Swapping side chains on a nanobody against a bacterial nucleotidyltransferase

The target is a bacterial nucleotidyltransferase: MIPEELSLVSDDLTRITARLAEVLVMEKSDVIRDSAVKRFELCFESAWKAIKVFARLQGKECYSPRECFRTAYQLGLVHYETDWLDMVKDRNEVTHLYKEDFANEVYGRLPRYLAHFQTLIEALKIRSKDFASPST

The starting binder is a nanobody, numbered sequentially along its chain: QVQLVESGGGLVQAGGTLKLSCAASGSISGNYRLAWYRQAPGKQRELVASIVNGDYTGYADSVKGRFTISKDNAENTLYLRMNSLKPEDTAVYYCKAHPEIGRRYLDYWGQGTQVTVSS

Computed backbone of the complex, before any changes:
Amino acid sequence: MIPEELSLVSDDLTRITARLAEVLVMEKSDVIRDSAVKRFELCFESAWKAIKVFARLQGKECYSPRECFRTAYQLGLVHYETDWLDMVKDRNEVTHLYKEDFANEVYGRLPRYLAHFQTLIEALKIRSKDFASPST
Amino acid sequence: QVQLVESGGGLVQAGGTLKLSCAASGSISGNYRLAWYRQAPGKQRELVASIVNGDYTGYADSVKGRFTISKDNAENTLYLRMNSLKPEDTAVYYCKAHPEIGRRYLDYWGQGTQVTVSS
Repeated sequence: MIPEELSLVSDDLTRITARLAEVLVMEKSDVIRDSAVKRFELCFESAWKAIKVFARLQGKECYSPRECFRTAYQLGLVHYETDWLDMVKDRNEVTHLYKEDFANEVYGRLPRYLAHFQTLIEALKIRSKDFASPST
Repeated sequence: QVQLVESGGGLVQAGGTLKLSCAASGSISGNYRLAWYRQAPGKQRELVASIVNGDYTGYADSVKGRFTISKDNAENTLYLRMNSLKPEDTAVYYCKAHPEIGRRYLDYWGQGTQVTVSS
């Protein structure tokens, strides 16, 4: 049985990642783009929170998105550290000052980010088996 | 640059089947948003089907259950299988790609292929 906290945060990430995928297959409009960017922000928050829980089970602590993505890379949970750091930059920019041109640029990167969130979900599923409780 | 070339259009009777192909060149590795659009005479171009990363698909209500979008990564080709064709499906069909090239968001369109469905 996998740890309950890891299961809960992994399920949260799975649900919001599905919502991001859902809007990305819709026809682009200002409304769809803005929804996709917002869903990316939620995926980003869910992703680093799930990593934080995983890292703790490995005896590591991380206290920020950047730190948690670096820790996940060091633990072999994720790959392509540069792409995850690109997400940090994009998330910080969209939450600070919204500009339509920048939102369009981020929107164009969301298929790549979606692939990374899906890969993380699969990695958590596989690695969570390492924490299954043995019979007492 | 990305170049898109559609093929497979033609004349078909109502109820028939066609398979459209869109061959892509250039830098369209596997993290693309790809789509088929169509434009009937005197109408606005409309989205028919879309696929993201080869896995996630969406369809216009008018074609759900009849059309299937797919991507062959080995052939670098996008497909649209059209079953149960109706005269109202008559249009020029275009493929569209949103490749990530550098940090720019750019749209690429094919030249179109004509589909004509006779009653």

Every structure and binding verdict here comes from computation rather than experiment.

Suppose the binder's glutamate 100, in CDR3, changes to leucine. What happens to predicted binding? It stays about the same. Glu100 packs against the target's Arg109 and forms a salt bridge with Arg112, while leucine keeps only the packing. The charge therefore seems dispensable if the side chain still reaches the target. The starting design remains the current lead.

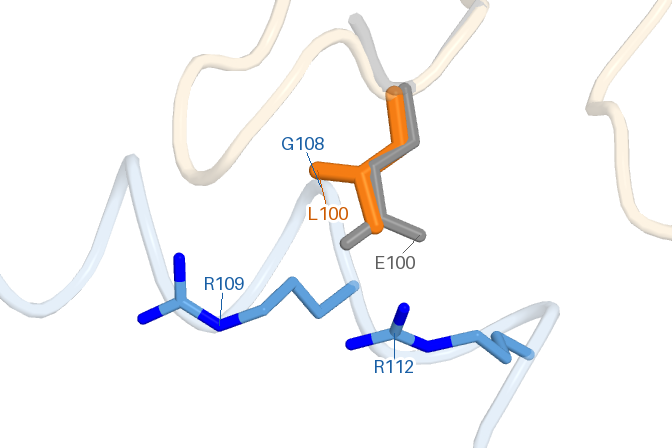
Glutamate 100 to leucine near the target's Gly108, Arg109 and Arg112, with the old side chain gray, the new one orange and target residues blue. Throughout, dashed lines are the polar contacts of just the one model drawn; a bond that most other predictions lack is treated as absent in the text.

Is a variant with tyrosine 32 to asparagine in CDR1 and tyrosine 56 to leucine in CDR2 affinity-enhancing, affinity-reducing or neutral? Affinity-enhancing, by prediction. Tyr32 has no steady contact, and asparagine only brushes the target's Pro111. Tyr56 packs against the target's Ala21 and Leu114 and hydrogen-bonds to Gln118; leucine instead rests on Ala21 and Val25. The binder's His98 and Tyr105 also gain packing, on the target's Gly108 and Asn104 respectively. Neither swap can be credited alone, and both enter the current lead.

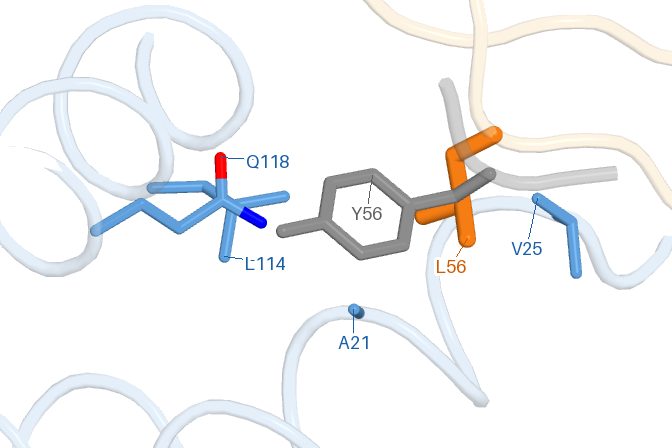
Tyrosine 56 to leucine, with the target's Ala21, Val25, Leu114 and Gln118.

Does tyrosine 105 to glutamate, in CDR3, improve, impair or maintain binding? It is predicted to impair it severely. The ring lies against the target's Lys28, Asn104 and Tyr107, whereas glutamate finds no steady partner and the binder shifts. This patch appears to need a broad packing surface, which a small charged group cannot supply. Tyr105 stays.

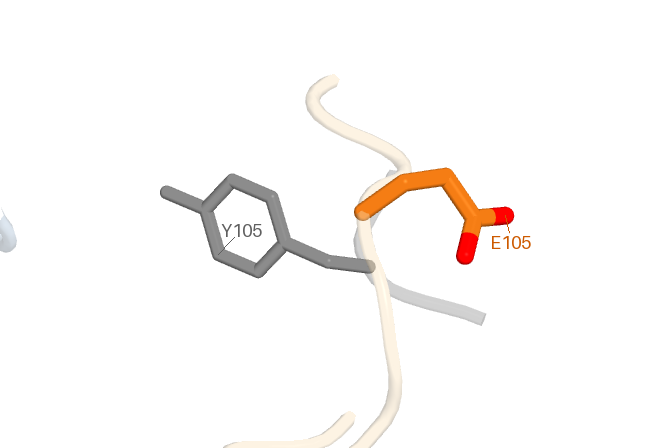
Tyrosine 105 to glutamate, with the old binder laid onto the new pose and no target residue close enough to draw.

Is the variant with serine 50 to lysine and leucine 56 to isoleucine, both in CDR2, predicted to be the better binder? No, it is predicted to be worse. Isoleucine keeps leucine's contacts. Ser50 hydrogen-bonds to the backbone of the target's Val25, while the longer lysine bonds to Tyr107 and the backbone of Leu24 and Met26. The binder's Arg33 loses those same backbone partners, so the two positive side chains may be competing. Neither swap is kept.

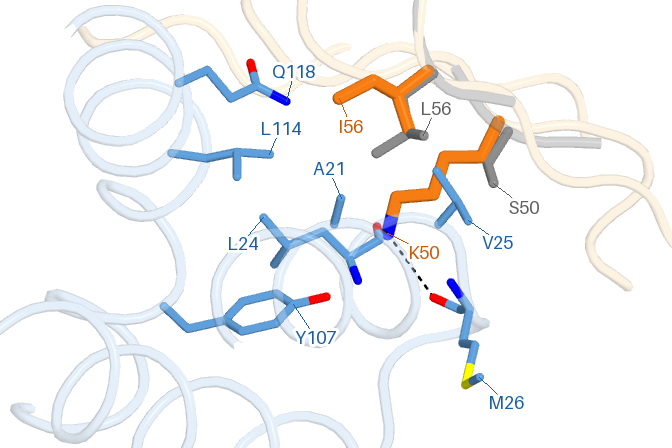
Serine 50 to lysine and leucine 56 to isoleucine, with target residues including Ala21, Leu24, Val25, Met26 and Tyr107.

Does glutamate 100 to aspartate, in CDR3, enhance binding? No, it greatly reduces modelled binding. Glutamate packs against the target's Arg109 and Arg112 and pairs with the latter's charge. Aspartate, one carbon shorter, holds neither, and the pose moves. Since leucine is tolerated in the starting design, reach and packing probably matter more than charge. Glu100 stays.

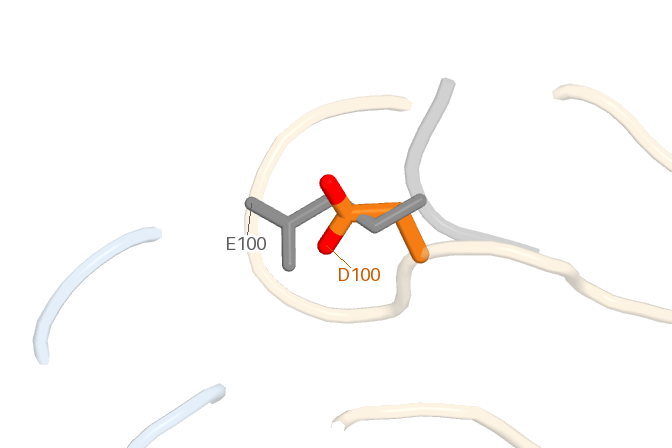
Glutamate 100 to aspartate, with the old binder laid onto the new pose and no target residue within drawing range.

Would arginine 33 to methionine in CDR1, with histidine 98 to tyrosine and tyrosine 105 to proline in CDR3, be a step backward? Yes, predicted binding worsens sharply. In the current lead, Arg33 hydrogen-bonds to the backbone of the target's Leu24 and Met26, His98 packs on Gly108, and Tyr105 covers its patch. The variant has no reliable placement at all. Losing both the hydrogen-bond donor and the ring at 105 is a plausible cause, though the swaps cannot be separated. All are dropped.

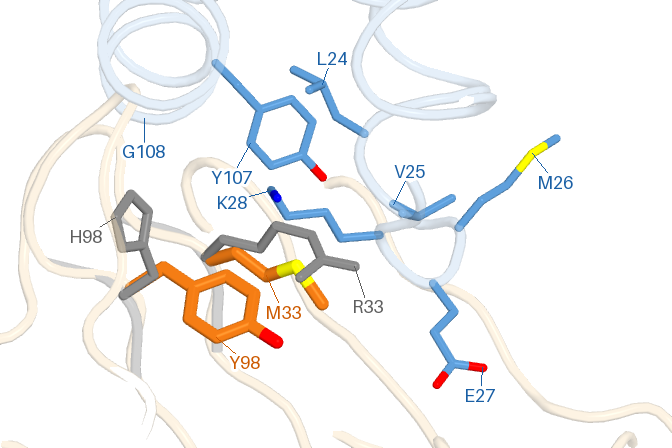
Arginine 33 to methionine and histidine 98 to tyrosine, laid onto the earlier pose near the target's Leu24, Met26, Tyr107 and Gly108.

What happens if tyrosine 105 changes to arginine? Predicted binding decreases. Arginine only grazes the target's Asn104 and Gly108, giving up the ring's packing on Lys28 and Tyr107, and the binder's Arg103 loses a salt bridge to the target's Asp90. A long, flexible side chain seems a poor substitute for a flat ring. The current lead is unchanged.

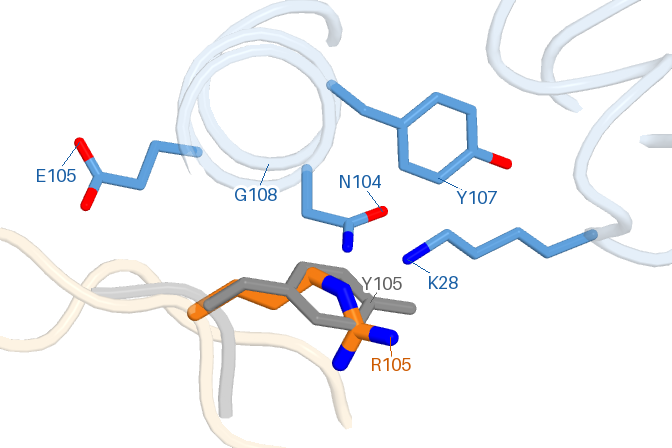
Tyrosine 105 to arginine, with the target's Lys28, Asn104, Glu105, Tyr107 and Gly108.

How does arginine 33 to methionine with histidine 98 to tryptophan classify? As affinity-reducing, in the prediction. Methionine packs against the target's Tyr107 and Pro111 but cannot donate arginine's hydrogen bonds to the backbone. Tryptophan loses histidine's contact with the target's Gly108 and only skims Lys28. Added hydrophobic bulk apparently fails to repay these losses, and the pair is discarded.

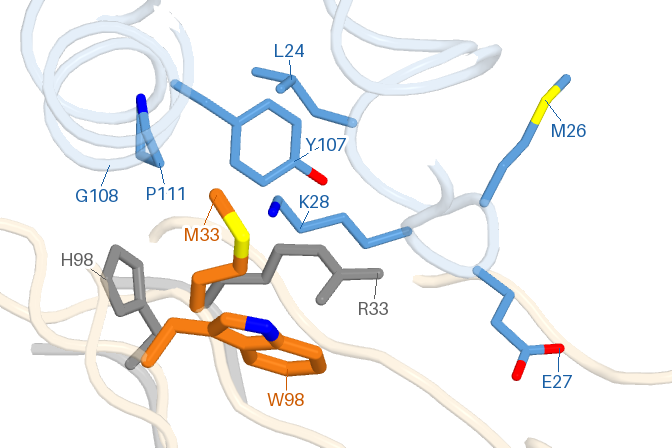
Arginine 33 to methionine and histidine 98 to tryptophan, with target residues including Leu24, Met26, Lys28, Tyr107 and Pro111.

Do asparagine 53 to methionine and threonine 57 to alanine, both in CDR2, improve, impair or maintain binding? They are expected to impair it badly. Asn53 packs on the target's Pro111 and hydrogen-bonds to its backbone; methionine loses both and leans on Arg112. Position 57 has only slight contact with the target's Val25 either way. That makes Asn53 the likelier loss, though it is not isolated. Neither swap carries forward.

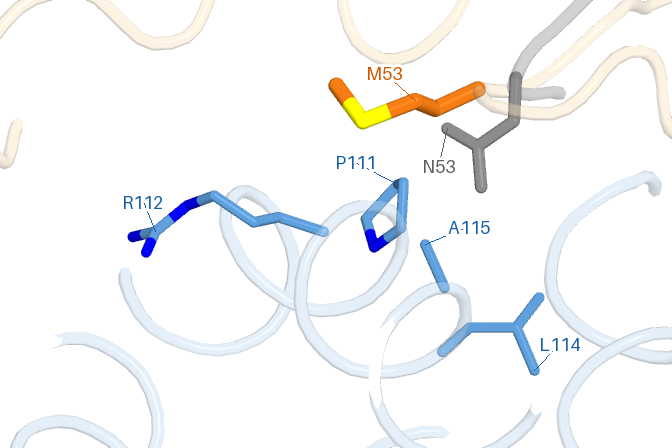
Asparagine 53 to methionine, with the target's Pro111, Arg112, Leu114 and Ala115.

Is arginine 33 to lysine, in CDR1, predicted to give the better binder? Yes, it is. Lysine preserves the hydrogen bonds to the backbone of the target's Leu24 and Met26 and adds one to Tyr107. The binder's framework Tyr37 also gains packing on the target's Glu27. A compact ammonium group may fit among these oxygens better than arginine's wider tip. This variant becomes the current lead.

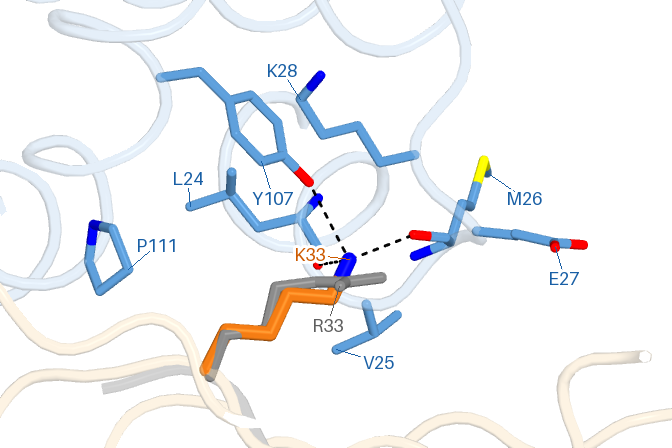
Arginine 33 to lysine, with target residues including Leu24, Met26, Glu27 and Tyr107.

Does threonine 57 to isoleucine, in CDR2, enhance binding? No, it reduces predicted binding. Both side chains make only glancing contact with the target's Val25, so the contacts do not explain the drop. Thr57 stays.

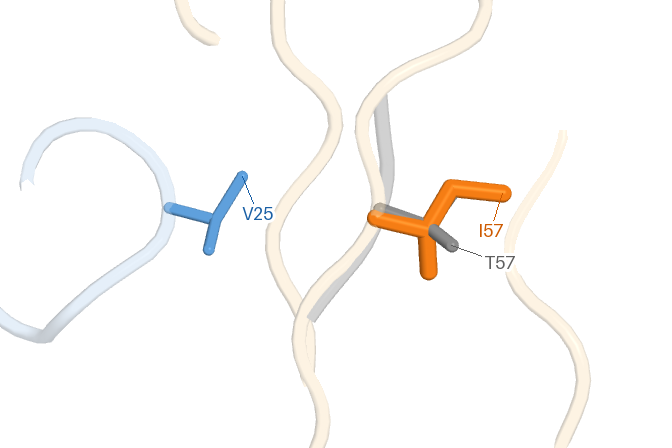
Threonine 57 to isoleucine beside the target's Val25.

Would glycine 30 to serine, in CDR1, be a step backward? No, the prediction is more like standing still. Neither residue steadily touches the target, so the added hydroxyl seems to have nothing to offer. The current lead keeps Gly30.

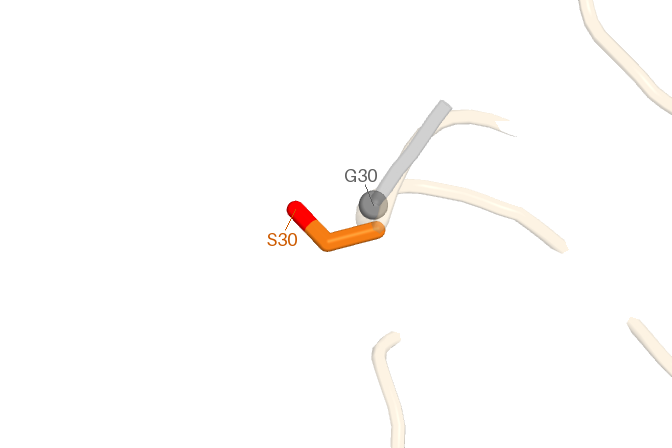
Glycine 30 to serine, with no target residue near enough to draw.

Suppose lysine 33 changes to phenylalanine. What happens to predicted binding? It falls steeply, and the binder has no dependable pose. A phenyl ring cannot donate lysine's hydrogen bonds to the target's Leu24, Met26 and Tyr107, and it may also crowd the site. Lys33 stays.

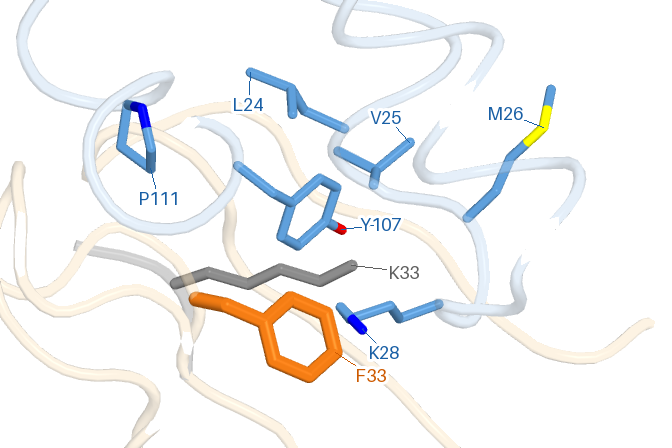
Lysine 33 to phenylalanine, laid onto the earlier pose near the target's Leu24, Met26 and Tyr107.

Is a variant with aspartate 55 to valine and leucine 56 to tyrosine in CDR2, plus histidine 98 to asparagine in CDR3, enhancing, reducing or neutral? Its predicted affinity is enhanced. Leu56 by now only grazes the target, whereas the restored tyrosine packs against the target's Ala21 and Leu114 and hydrogen-bonds to Gln118. Positions 55 and 98 have no steady contact before or after, and the binder's Tyr37 loses its packing. Tyr56 is the most visible explanation, but indirect effects of the others remain possible. All three join the current lead.

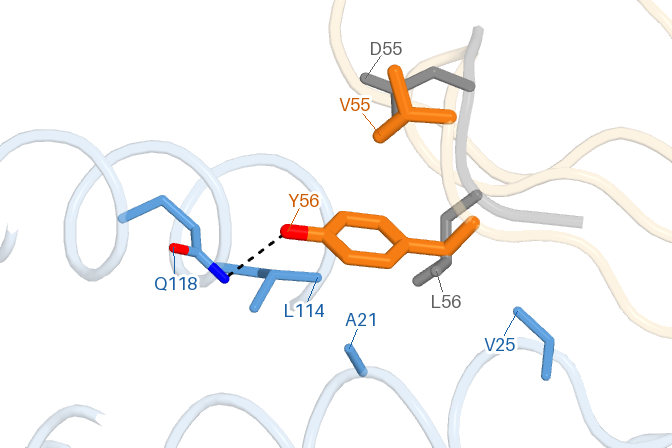
Leucine 56 to tyrosine and aspartate 55 to valine, with the target's Ala21, Val25, Leu114 and Gln118.

Do asparagine 32 to glycine, lysine 33 to tyrosine and tyrosine 105 to phenylalanine together improve, impair or maintain binding? They are predicted to impair it heavily. Position 32 still brushes the target's Pro111, but Tyr33 makes none of lysine's hydrogen bonds. As the pose shifts, Phe105 retains only the target's Gly108 from tyrosine's patch. Losing Lys33 could suffice, so this says little about phenylalanine itself. None is kept.

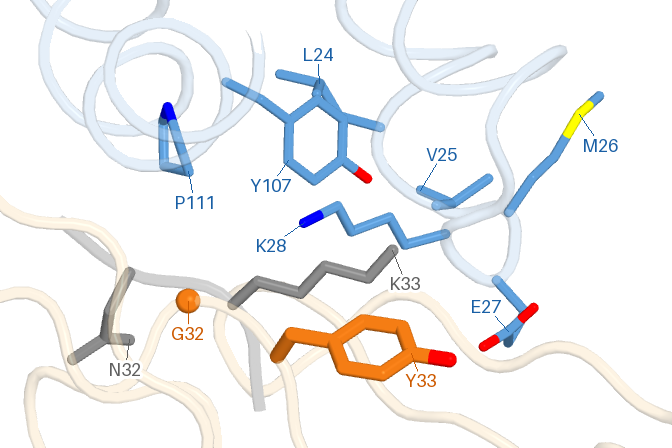
Lysine 33 to tyrosine and asparagine 32 to glycine, with target residues including Leu24, Met26, Tyr107 and Pro111.

Is lysine 33 to alanine predicted to make a better binder? No, a far worse one, with no trustworthy pose. Alanine is too small to crowd anything, which suggests that the missing reach and hydrogen bonds to the target's Leu24, Met26 and Tyr107 are what matter. The current lead stands.

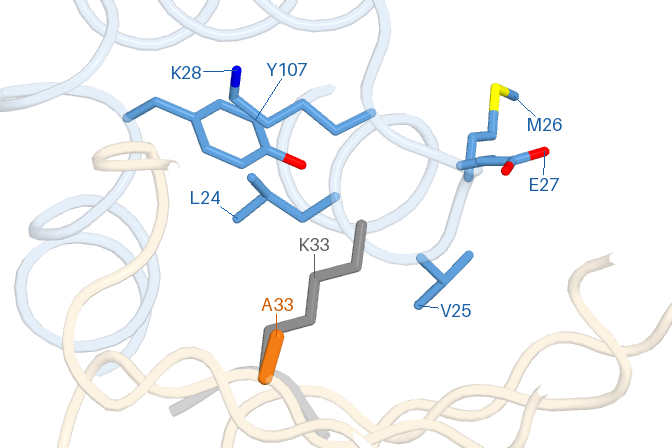
Lysine 33 to alanine, laid onto the earlier pose near the target's Leu24, Met26 and Tyr107.

Does serine 50 to methionine in CDR2, with arginine 104 to tyrosine and tyrosine 105 to lysine in CDR3, enhance binding? No, computed binding is much weaker. Methionine loses serine's hydrogen bond to the target's Val25 backbone, only skimming Leu24 and Val25. Tyr104 lacks even arginine's light touch on the target's Glu105, Lys105 holds none of the ring's contacts, and the binder shifts. This fits the earlier losses at binder positions 50 and 105 without apportioning blame. All are dropped.

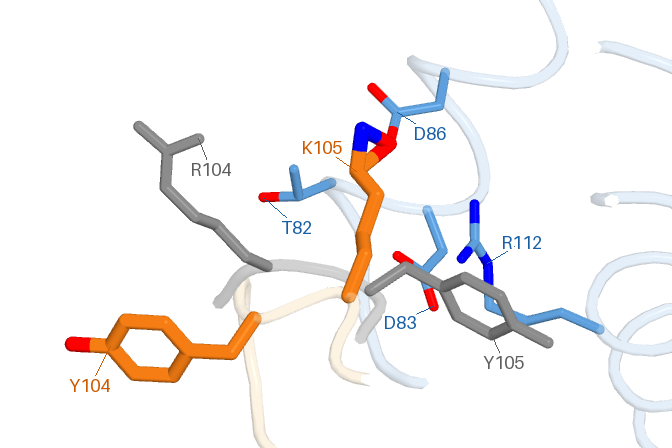
Tyrosine 105 to lysine and arginine 104 to tyrosine, with the old binder laid onto the new pose near the target's Thr82, Asp83, Asp86 and Arg112.

Would asparagine 53 to aspartate with tyrosine 56 to leucine, both in CDR2, be a step backward? Yes, a large one in the prediction. Aspartate lacks the amide that can donate to the target's Pro111 backbone, and only grazes Ala115 and Gln118. Leucine keeps the target's Ala21 but loses Leu114 and Gln118. Because earlier leads tolerate Leu56, suspicion falls mainly on Asp53. Neither swap is kept.

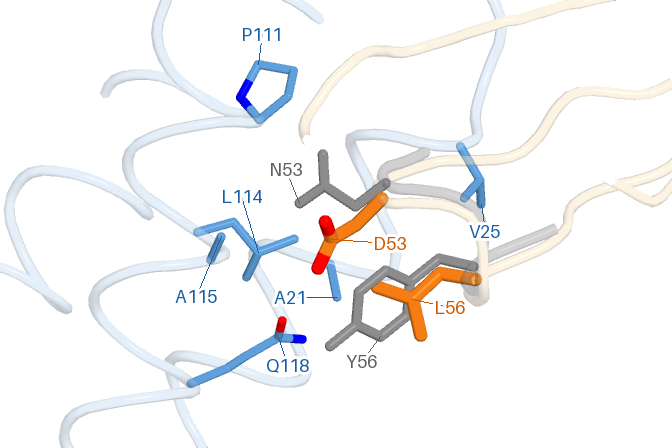
Asparagine 53 to aspartate and tyrosine 56 to leucine, with target residues including Ala21, Pro111, Leu114, Ala115 and Gln118.

The best design overall carries tyrosine 32 to asparagine, arginine 33 to lysine, aspartate 55 to valine and histidine 98 to asparagine. It is confidently placed and predicted to bind far better than the start: QVQLVESGGGLVQAGGTLKLSCAASGSISGNNKLAWYRQAPGKQRELVASIVNGVYTGYADSVKGRFTISKDNAENTLYLRMNSLKPEDTAVYYCKANPEIGRRYLDYWGQGTQVTVSS

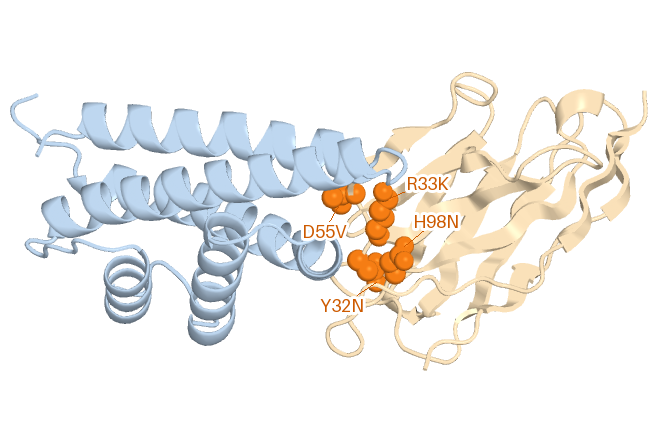
The final complex, with the target pale blue, the binder pale orange and side chains that differ from the start as orange spheres.

The predictions favor a long, positive hydrogen-bond donor at binder position 33, lysine over arginine, to meet the target's Tyr107 and the backbone of Leu24 and Met26. They favor tyrosine at 105 to cover the target's Lys28, Asn104, Tyr107 and Gly108, and enough length at 100, as in glutamate or leucine, to reach its Arg109. On evidence from combined swaps, CDR2 does best with a small serine at 50 and an asparagine at 53 bonding to the target's backbone, and tyrosine at 56 spanning its Ala21, Leu114 and Gln118. The binder's Asn31, Leu47 and Val52 add packing but are untested.

The predictions disfavor nonpolar or aromatic residues at 33, charged residues at 105, aspartate at 100 and isoleucine at 57, and probably long side chains at 50 and methionine or aspartate at 53.